The target was an ASCH domain-containing protein from Microcystis.

Target sequence: MLHKTILMSIKPKYVEKILKGEKTAEFRRSMYSSIKKGDQVFIYSSSPQKALVGKFIIDEIINDTVENLWKLKGKEGCISYEEFMNYYDGISSGHCLVLKEIITFSAPIKLEELRSQIVNFRVPQSCRYLRPDEIEIFFKIPIASSSKKSLDTIIRY

Starting minibinder sequence: QKKMTDKEQLKEAKRLLKKAEEAENDPEKQKEVIKQMKEFLKDYYKETGSDALLEAVLNGELSAKALVFDVKEAYENLKEELGLDDDDDDDDDN

This is the structural model for those sequences.
């Protein structure tokens, strides 16, 4: 089974809720048909934070009417009904990613640093697949609490 | 093929959002600005690798309000790309 790696732009207020474990559902108007359970998603927190901050694994993909998405996952989306309906204005169906294995990086990686290390790094409008050179860099980013402690142990000892 | 710079795309996005507002009660202006927004988003989504959003535009799946929403999002993303997202509002230049 071939898994893809996705970079996703998310507004800072929702990123904060994801990293706290409060938001476990992410709503999108359009999504790649090839996206599937088990795919890795890296989180780019958009303006004003402008940083790569963490990652999650897709646990489930729900493709349904906008009404049903709200009924099924509205609470887990951590978004007001008004904001949700505005996001989907003029659209009758959408996509919901159910998140698992949410990981925070030990420090945010600012957009300026990403651009200094990655040729032609571009923030996606919504999401995009990562290139192999980007994947190689992204998977080396230190993760917070448990991974930082484990990494320090390996390096020092 | 003629490729717009990020700065040119920012100006175009702002112009389209203004035209969409001005066209609210004019069906012929609405028709024209909708066409222009679709062309803008097609080029923008292709350039940024946003294939799923590109498909939505090409298939005619987006209402006029959804197109406006997408152009607003592109405008904000372009401000971020250009380092202008910490600036407040550029509308004073009107």
């Amino acid at each position: 089974m071939l898994h893809k790696t996705i970079l996703m732009s998310i507004k800072p207020k929702y990123v904060e809720k994801i990293l706290k474990g409060e938001k476990t559902a992410e709503f999108r108007r359009s999504m790649y048909s090839s996206i599937k359970k088990g795919d890795q998603v890296f989180i780019y927190s958009s303006s004003p934070q402008k940083a790569l901050v963490g990652k999650f694994i897709i646990d489930e993909i729900i493709n349904d009417t906008v009404e049903n998405l709200w009924k099924l996952k509205g609470k887990e989306g951590c978004i007001s009904y008004e904001e949700f309906m505005n996001y989907y204005d003029g659209i009758s169906s959408g996509h919901c990613l159910v998140l698992k294995e949410i990981i925070t990086f030990s420090a945010p990686i600012k957009l300026e640093e990403l651009r200094s290390q990655i040729v032609n790094f571009r923030v996606p409008q919504s999401c995009r697949y990562l290139r192999p050179d980007e994947i190689e860099i992204f998977f080396k980013i230190p993760i917070a609490s448990s991974s930082k402690k484990s990494l320090d142990t390996i390096i020092r000892y | 093929q003629k490729k717009m710079t990020d700065k040119e795309q920012l100006k175009e996005a702002k112009r389209l959002l203004k035209k969409a507002e001005e066209a609210e009660n004019d069906p012929e202006k609405q028709k024209e600005v909708i066409k222009q927004m679709k062309e803008f988003l097609k080029d923008y989504y292709k350039e940024t690798g946003s294939d799923a959003l590109l498909e939505a535009v090409l298939n005619g799946e987006l209402s006029a309000k959804a197109l406006v929403f997408d152009v607003k999002e592109a405008y904000e993303n372009l401000k971020e790309e250009l380092g202008l997202d910490d600036d407040d509002d550029d509308d004073d230049d009107n």

All structures and outcomes described here came from computation, not from measurement.

The first mutant carried p.Leu53Ile, in helix 3 of the binder, where leucine lay against the target's Gln125 and Ser126. The predicted effect on binding was neutral, and the starting design was retained. Isoleucine touched the target's Ser30 instead, so one contact may have compensated for the loss of the others.

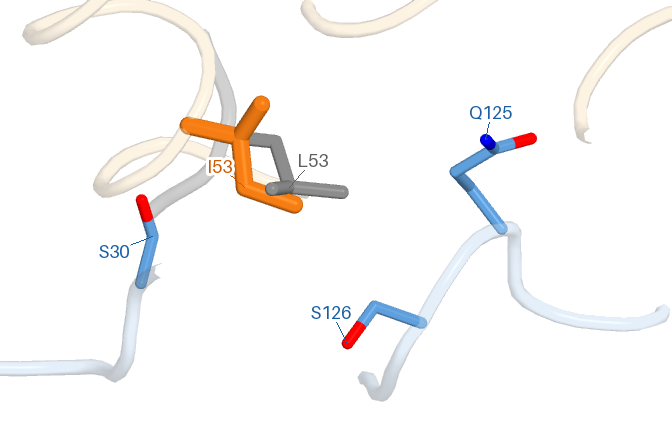
The p.Leu53Ile site with target Ser30, Gln125 and Ser126, showing the old side chain in gray, the new one in orange and target residues in blue. These views use one predicted model apiece and draw its polar contacts as dashes; the text goes by what most predictions agree on, which may be fewer bonds.

The mutation p.Ala56Met lengthened a helix 3 side chain that only grazed the target's Ser30. Once it was in the sequence, predicted affinity was higher, and this mutant became the best design so far. Methionine rested against Ser30, the backbone of binder Ala52 gained a hydrogen bond to the same serine, and binder Glu80 met target Ser46. The longer, flexible side chain probably filled space that alanine had left empty.

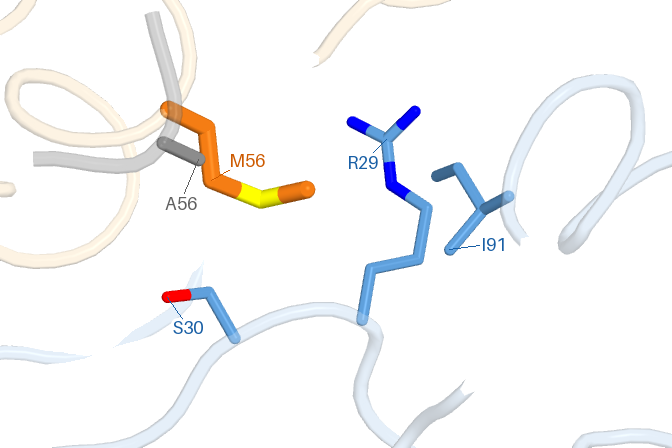
The p.Ala56Met site with target Arg29, Ser30 and Ile91.

In the loop after helix 2, p.Ser50Leu replaced a serine that hydrogen-bonded to the backbone of target Gln125. Relative to the best design so far, computed affinity decreased sharply, and serine was kept. The mutant could not be placed reliably on the target, so its contacts were unknown. Loss of the hydroxyl group and added bulk in a short loop were both plausible causes.

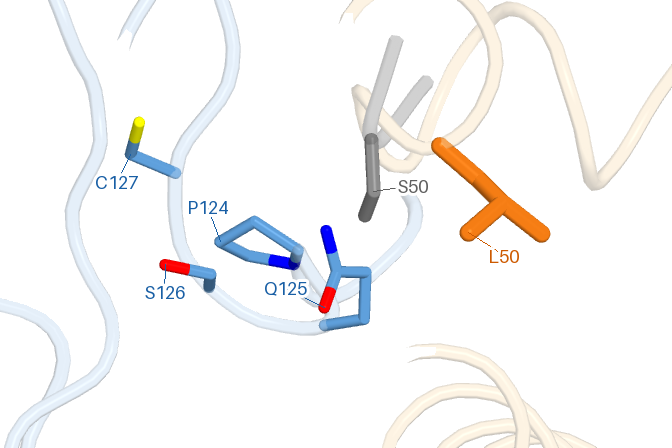
The p.Ser50Leu site with target Pro124, Gln125, Ser126 and Cys127.

With p.Met56Trp, an aromatic side chain replaced the methionine lying against target Ser30. The outcome was no real change in predicted binding, so methionine stayed. Tryptophan also contacted Ser30. Binder Ala52 lost its contacts with that serine, while binder Asp51 and Ala66 gained contacts with target Tyr32 and Arg29, respectively. Reaching Ser30 seemed to be what mattered, with further bulk adding nothing.

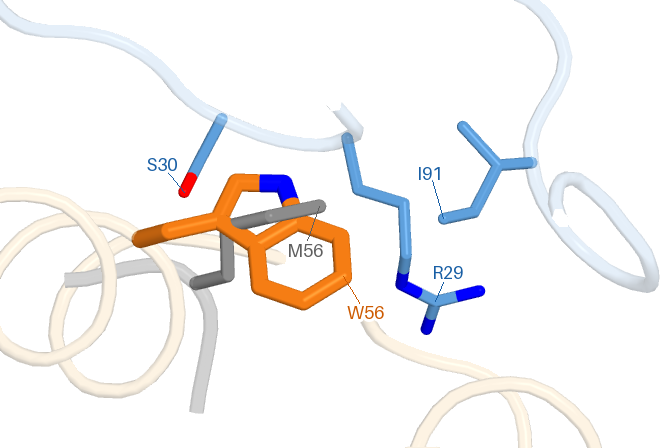
The p.Met56Trp site with target Arg29, Ser30 and Ile91.

In helix 1, p.Asp6Leu replaced an aspartate that formed a salt bridge with target Arg122. The verdict was greatly improved binding in the prediction, and the mutation was carried forward alongside p.Ala56Met. Leucine only brushed target Arg115 and Arg122, but binder Asn77 gained a hydrogen bond to target Gln125, and binder Glu81 settled against Arg122. The benefit was probably indirect: removing the aspartate may have freed the arginine to engage helix 4.

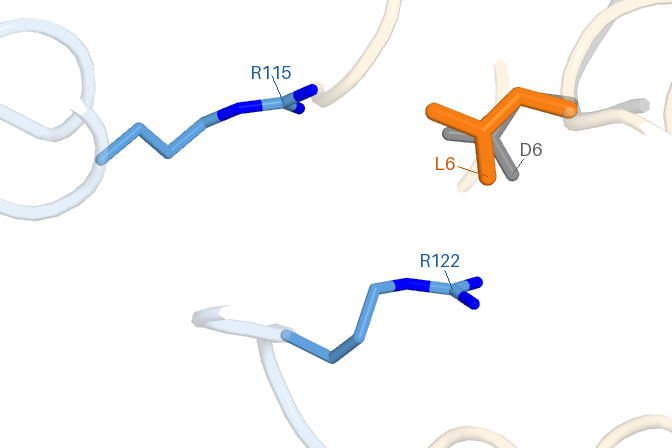
The p.Asp6Leu site with target Arg115 and Arg122.

The mutation p.Asn77Gln added a methylene group to the helix 4 residue that now hydrogen-bonded to target Gln125. Its modelled effect on binding was strongly detrimental, and it was discarded. Glutamine lay against target Val123 instead of making that bond, and the backbone of binder Ala74 also lost its bond to Gln125. The amide apparently needed the shorter reach of asparagine.

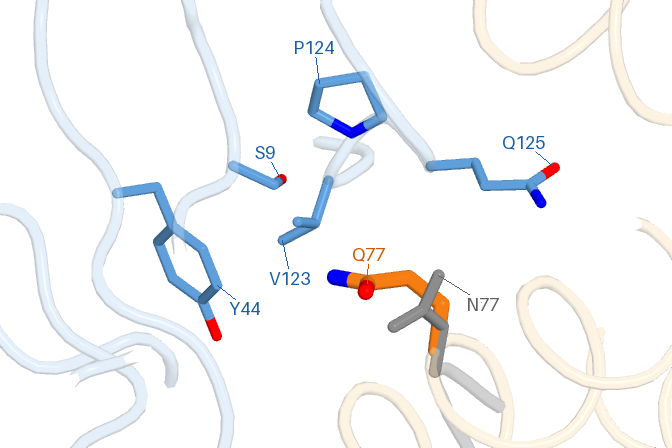
The p.Asn77Gln site with target Val123, Pro124 and Gln125 among its neighbors.

Further along helix 4, p.Glu80Met replaced a glutamate that nestled among target Tyr44, Ser46, Ser47 and Lys50, hydrogen-bonding to the tyrosine and to the Ser47 backbone. With methionine in the sequence, expected affinity was essentially unchanged, and glutamate was retained. Methionine touched the same residues and also target Val123, suggesting that extra nonpolar contact could offset the lost hydrogen bonds.

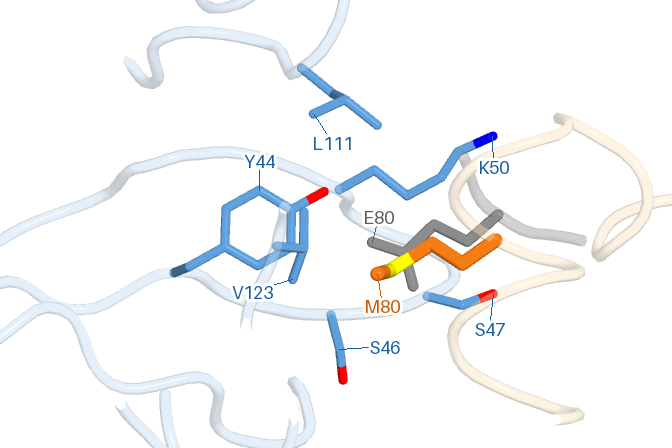
The p.Glu80Met site with target Tyr44, Ser46, Ser47, Lys50, Leu111 and Val123.

The mutation p.Glu80Lys reversed the charge of that same glutamate, with its bonds to target Tyr44 and Ser47. Predicted affinity fell far below that of the best design so far, and the mutant was dropped. No dependable model of the complex emerged. Because neutral methionine had been tolerated, the likely problem was a positive charge beside target Lys50, more than the loss of the acid.

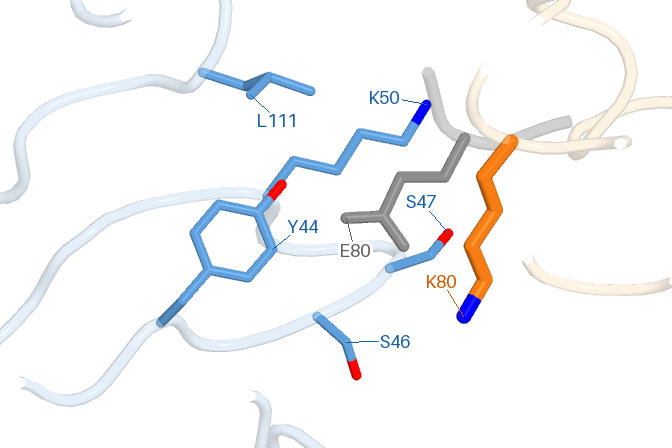
The p.Glu80Lys site with target Tyr44, Ser46, Ser47, Lys50 and Leu111.

In helix 2, p.Glu47Arg replaced a glutamate that was salt-bridged to target Arg122. The outcome was a large loss of predicted binding, so glutamate stayed. The new arginine sat close to Arg122, and binder Glu81 no longer lay against that target residue. Repulsion between the positive charges was the simplest explanation.

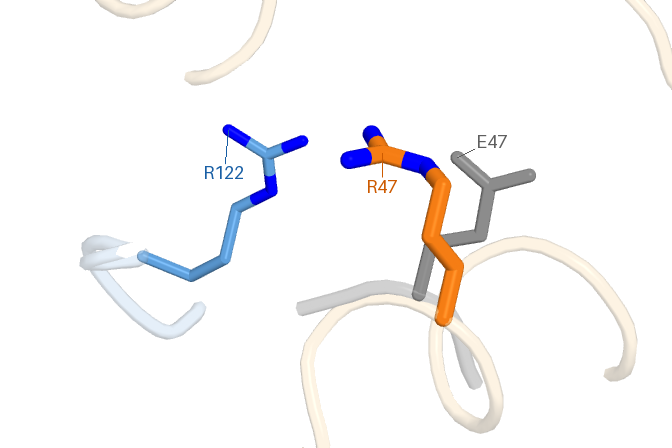
The p.Glu47Arg site with target Arg122.

The neighboring mutation, p.Thr48Val, exchanged a hydroxyl for a methyl group on a residue that leaned against target Arg122. The computed verdict was unchanged binding, and threonine was kept. Valine preserved the contact amid some rearrangement elsewhere, which suggested that shape mattered more here than the hydroxyl.

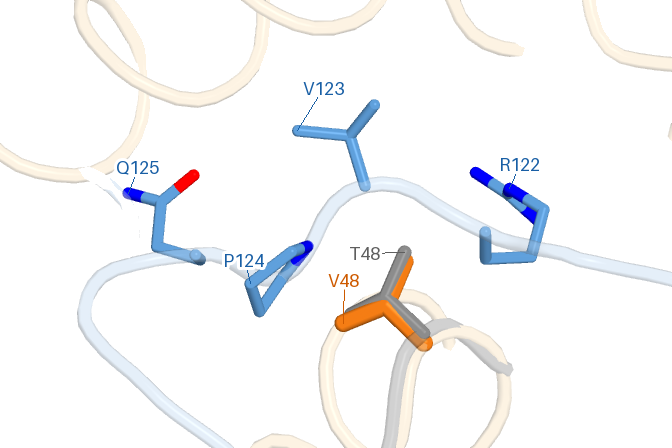
The p.Thr48Val site with target Arg122, Val123, Pro124 and Gln125.

In helix 4, p.Phe69Asn put a small polar residue in place of a ring that rested on target Arg29 and Tyr87. The predicted effect on binding was favorable, and the mutation joined the best design so far. Asparagine made no lasting contact with the target, but binder Gln9 gained a hydrogen bond to target Arg122, and binder Glu73 traded its salt bridge with target Lys11 for contact with target Gln125. The local contacts did not explain the gain, although removing the ring may have let the binder seat differently.

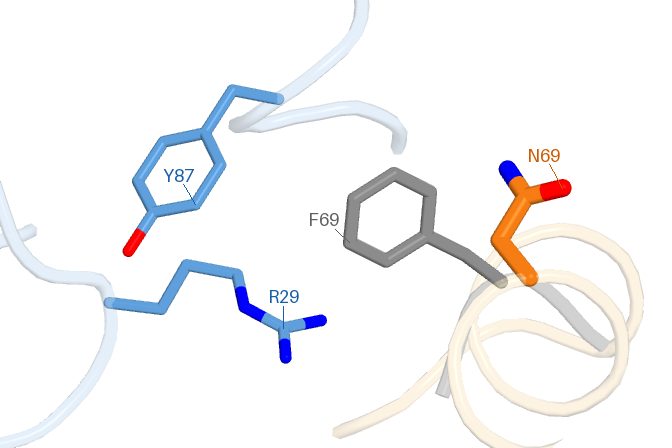
The p.Phe69Asn site with target Arg29 and Tyr87.

Just beyond helix 4, p.Gly83Asp replaced a glycine that scarcely reached target Lys50. Once aspartate was in the sequence, modelled affinity was lower, and glycine was retained. Aspartate formed a salt bridge with Lys50, but binder Asp85 lost its own bridge to that lysine and its hydrogen bond to target Ser47. The new acid appeared to displace a better-placed one.

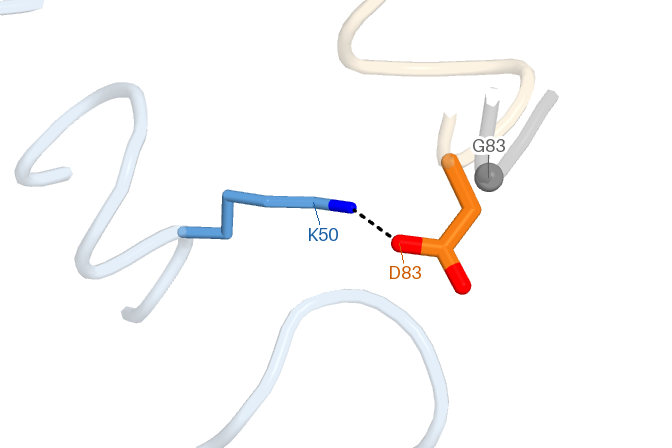
The p.Gly83Asp site with target Lys50.

The mutation p.Ala52Met enlarged a helix 3 residue that touched target Ser30, Met31 and Tyr32 and bonded to Ser30 through its own backbone. Predicted affinity was maintained at about the level of the best design so far, which kept its alanine. Methionine touched the same residues without the backbone bond. The site evidently had room for a longer side chain but offered no net reward for it.

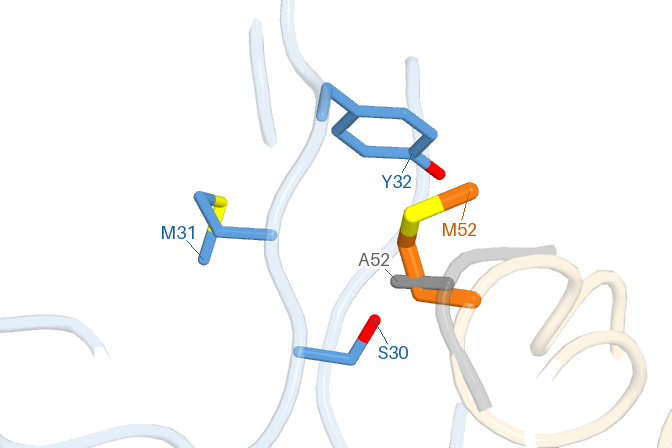
The p.Ala52Met site with target Ser30, Met31 and Tyr32.

In the binder's acidic tail, p.Asp92Tyr changed a residue with no persistent target contact. The outcome was no real change in computed binding, and the mutation was not adopted. Tyrosine found no stable partner either, presumably because this position lay outside the interface.

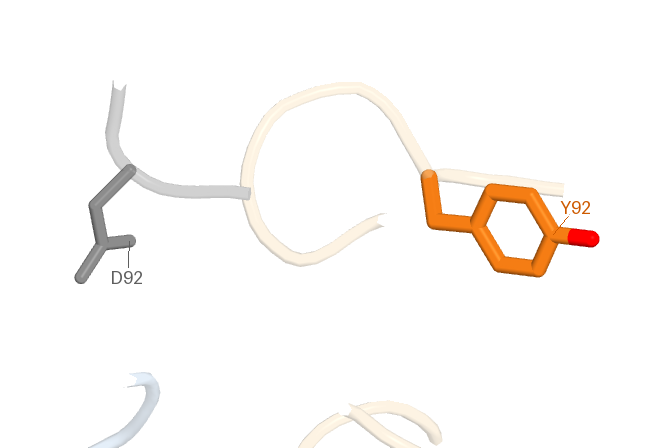
The p.Asp92Tyr site, with the old binder laid onto the new pose and no target residue near enough to be drawn.

Nearer the start of the tail, p.Asp86Glu lengthened another aspartate that lacked a regular partner on the target. The predicted verdict was unchanged binding, and aspartate stayed. Glutamate made glancing contact with target Pro48, and the backbone of binder Glu81 regained a hydrogen bond to target Arg115. These additions were apparently too minor to matter.

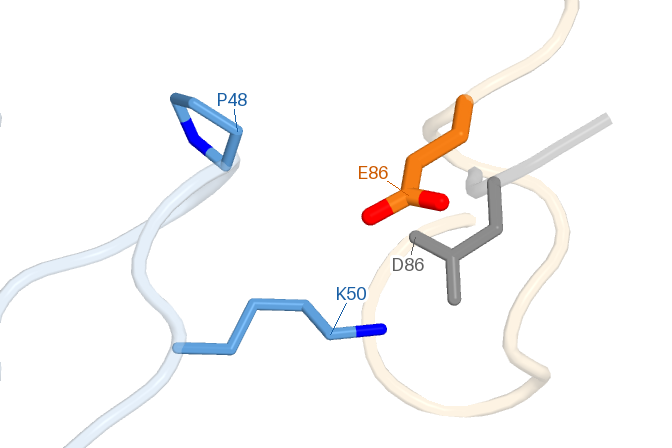
The p.Asp86Glu site with target Pro48 and Lys50.

In helix 4, p.Asp70Val replaced an aspartate that formed a salt bridge with target Arg29 and bonded through its backbone to target Gln125. The modelled effect on binding was favorable, and this mutant became the best design so far. Valine kept the backbone bond and gave up the salt bridge. Binder Ser50 released the Gln125 backbone and bonded through its own backbone to target Tyr32, while binder Asp51 bonded to the backbones of target Gln125 and Ser126. This reorganized loop may have been worth more than the lost charge pair.

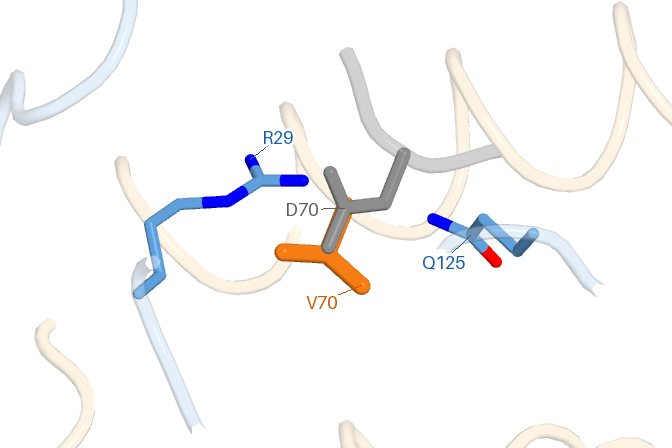
The p.Asp70Val site with target Arg29 and Gln125.

The mutation p.Glu81Leu replaced a helix 4 glutamate that formed salt bridges with target Arg115 and Arg122 and hydrogen-bonded to the backbone of target Val123. With leucine in the sequence, predicted affinity was much lower, and glutamate was kept. Leucine lay against target Leu111 instead. A nonpolar side chain could neither pair with the arginines nor accept a hydrogen bond, which probably accounted for the loss.

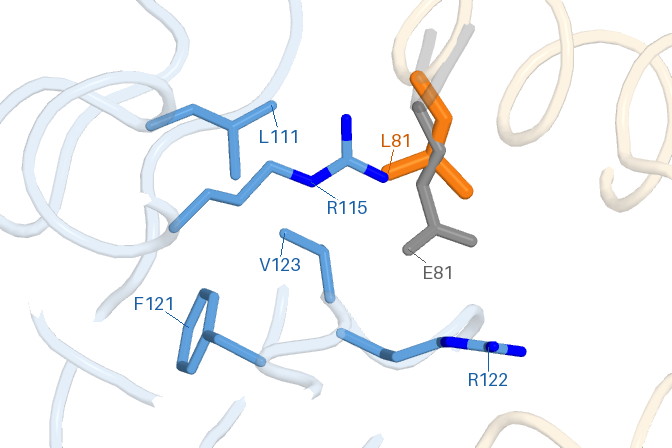
The p.Glu81Leu site with target Leu111, Arg115, Phe121, Arg122 and Val123.

In helix 3, p.Glu55Lys reversed the charge of a residue that lightly touched target Ser30. Compared with the best design so far, computed affinity decreased, and the mutation was rejected. Lysine had no consistent target contact, while binder Ser50 returned to target Gln125 and binder Asp51 lost its new bonds to the target backbone. The cost may have come from undoing the loop arrangement that had accompanied p.Asp70Val.

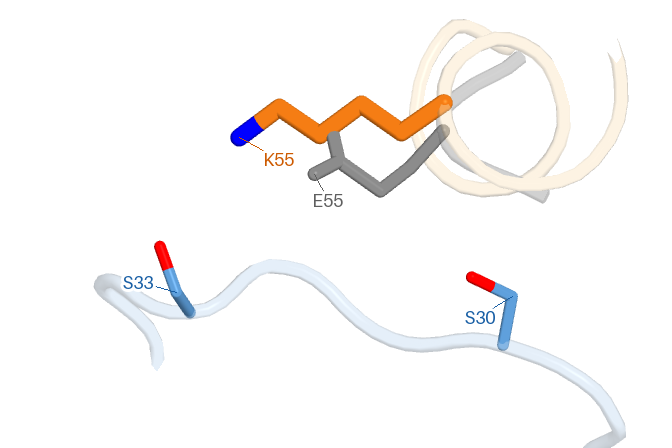
The p.Glu55Lys site with target Ser30 and Ser33.

The best design overall combined p.Asp6Leu, p.Ala56Met, p.Phe69Asn and p.Asp70Val. It was predicted to bind far better than the starting design, and its interface was modelled with confidence.

Final sequence: QKKMTLKEQLKEAKRLLKKAEEAENDPEKQKEVIKQMKEFLKDYYKETGSDALLEMVLNGELSAKALVNVVKEAYENLKEELGLDDDDDDDDDN

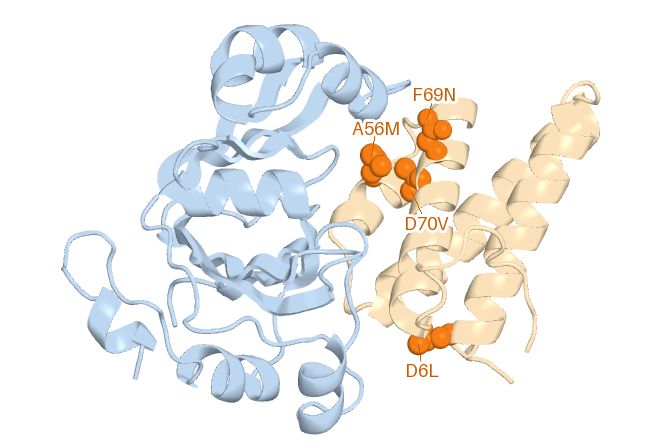
The whole final complex, with the target in pale blue, the binder in pale orange and the side chains that differ from the start as orange spheres.

Taken together, the predictions favored a binder that met the target's basic residues with well-placed acids and its Val123 to Cys127 segment with hydrogen bonds. On the binder, this meant Glu81 facing target Arg115 and Arg122, and Asp85 facing target Ser47 and Lys50. It also meant short polar side chains at Ser50 and Asn77, with Asp51 bonding to the target backbone. Binder position 80 accepted glutamate or methionine, and position 56 favored a large hydrophobic residue, methionine or tryptophan, able to reach target Ser30. Leucine at 6, asparagine at 69 and valine at 70 were preferred even though each gave up direct contacts, apparently to the benefit of the surrounding interface.

The predictions disfavored a positive charge at binder positions 47, 55 and 80, leucine at 50 or 81, a longer amide at 77, and an acid at 83 that competed with Asp85 for the target's Lys50.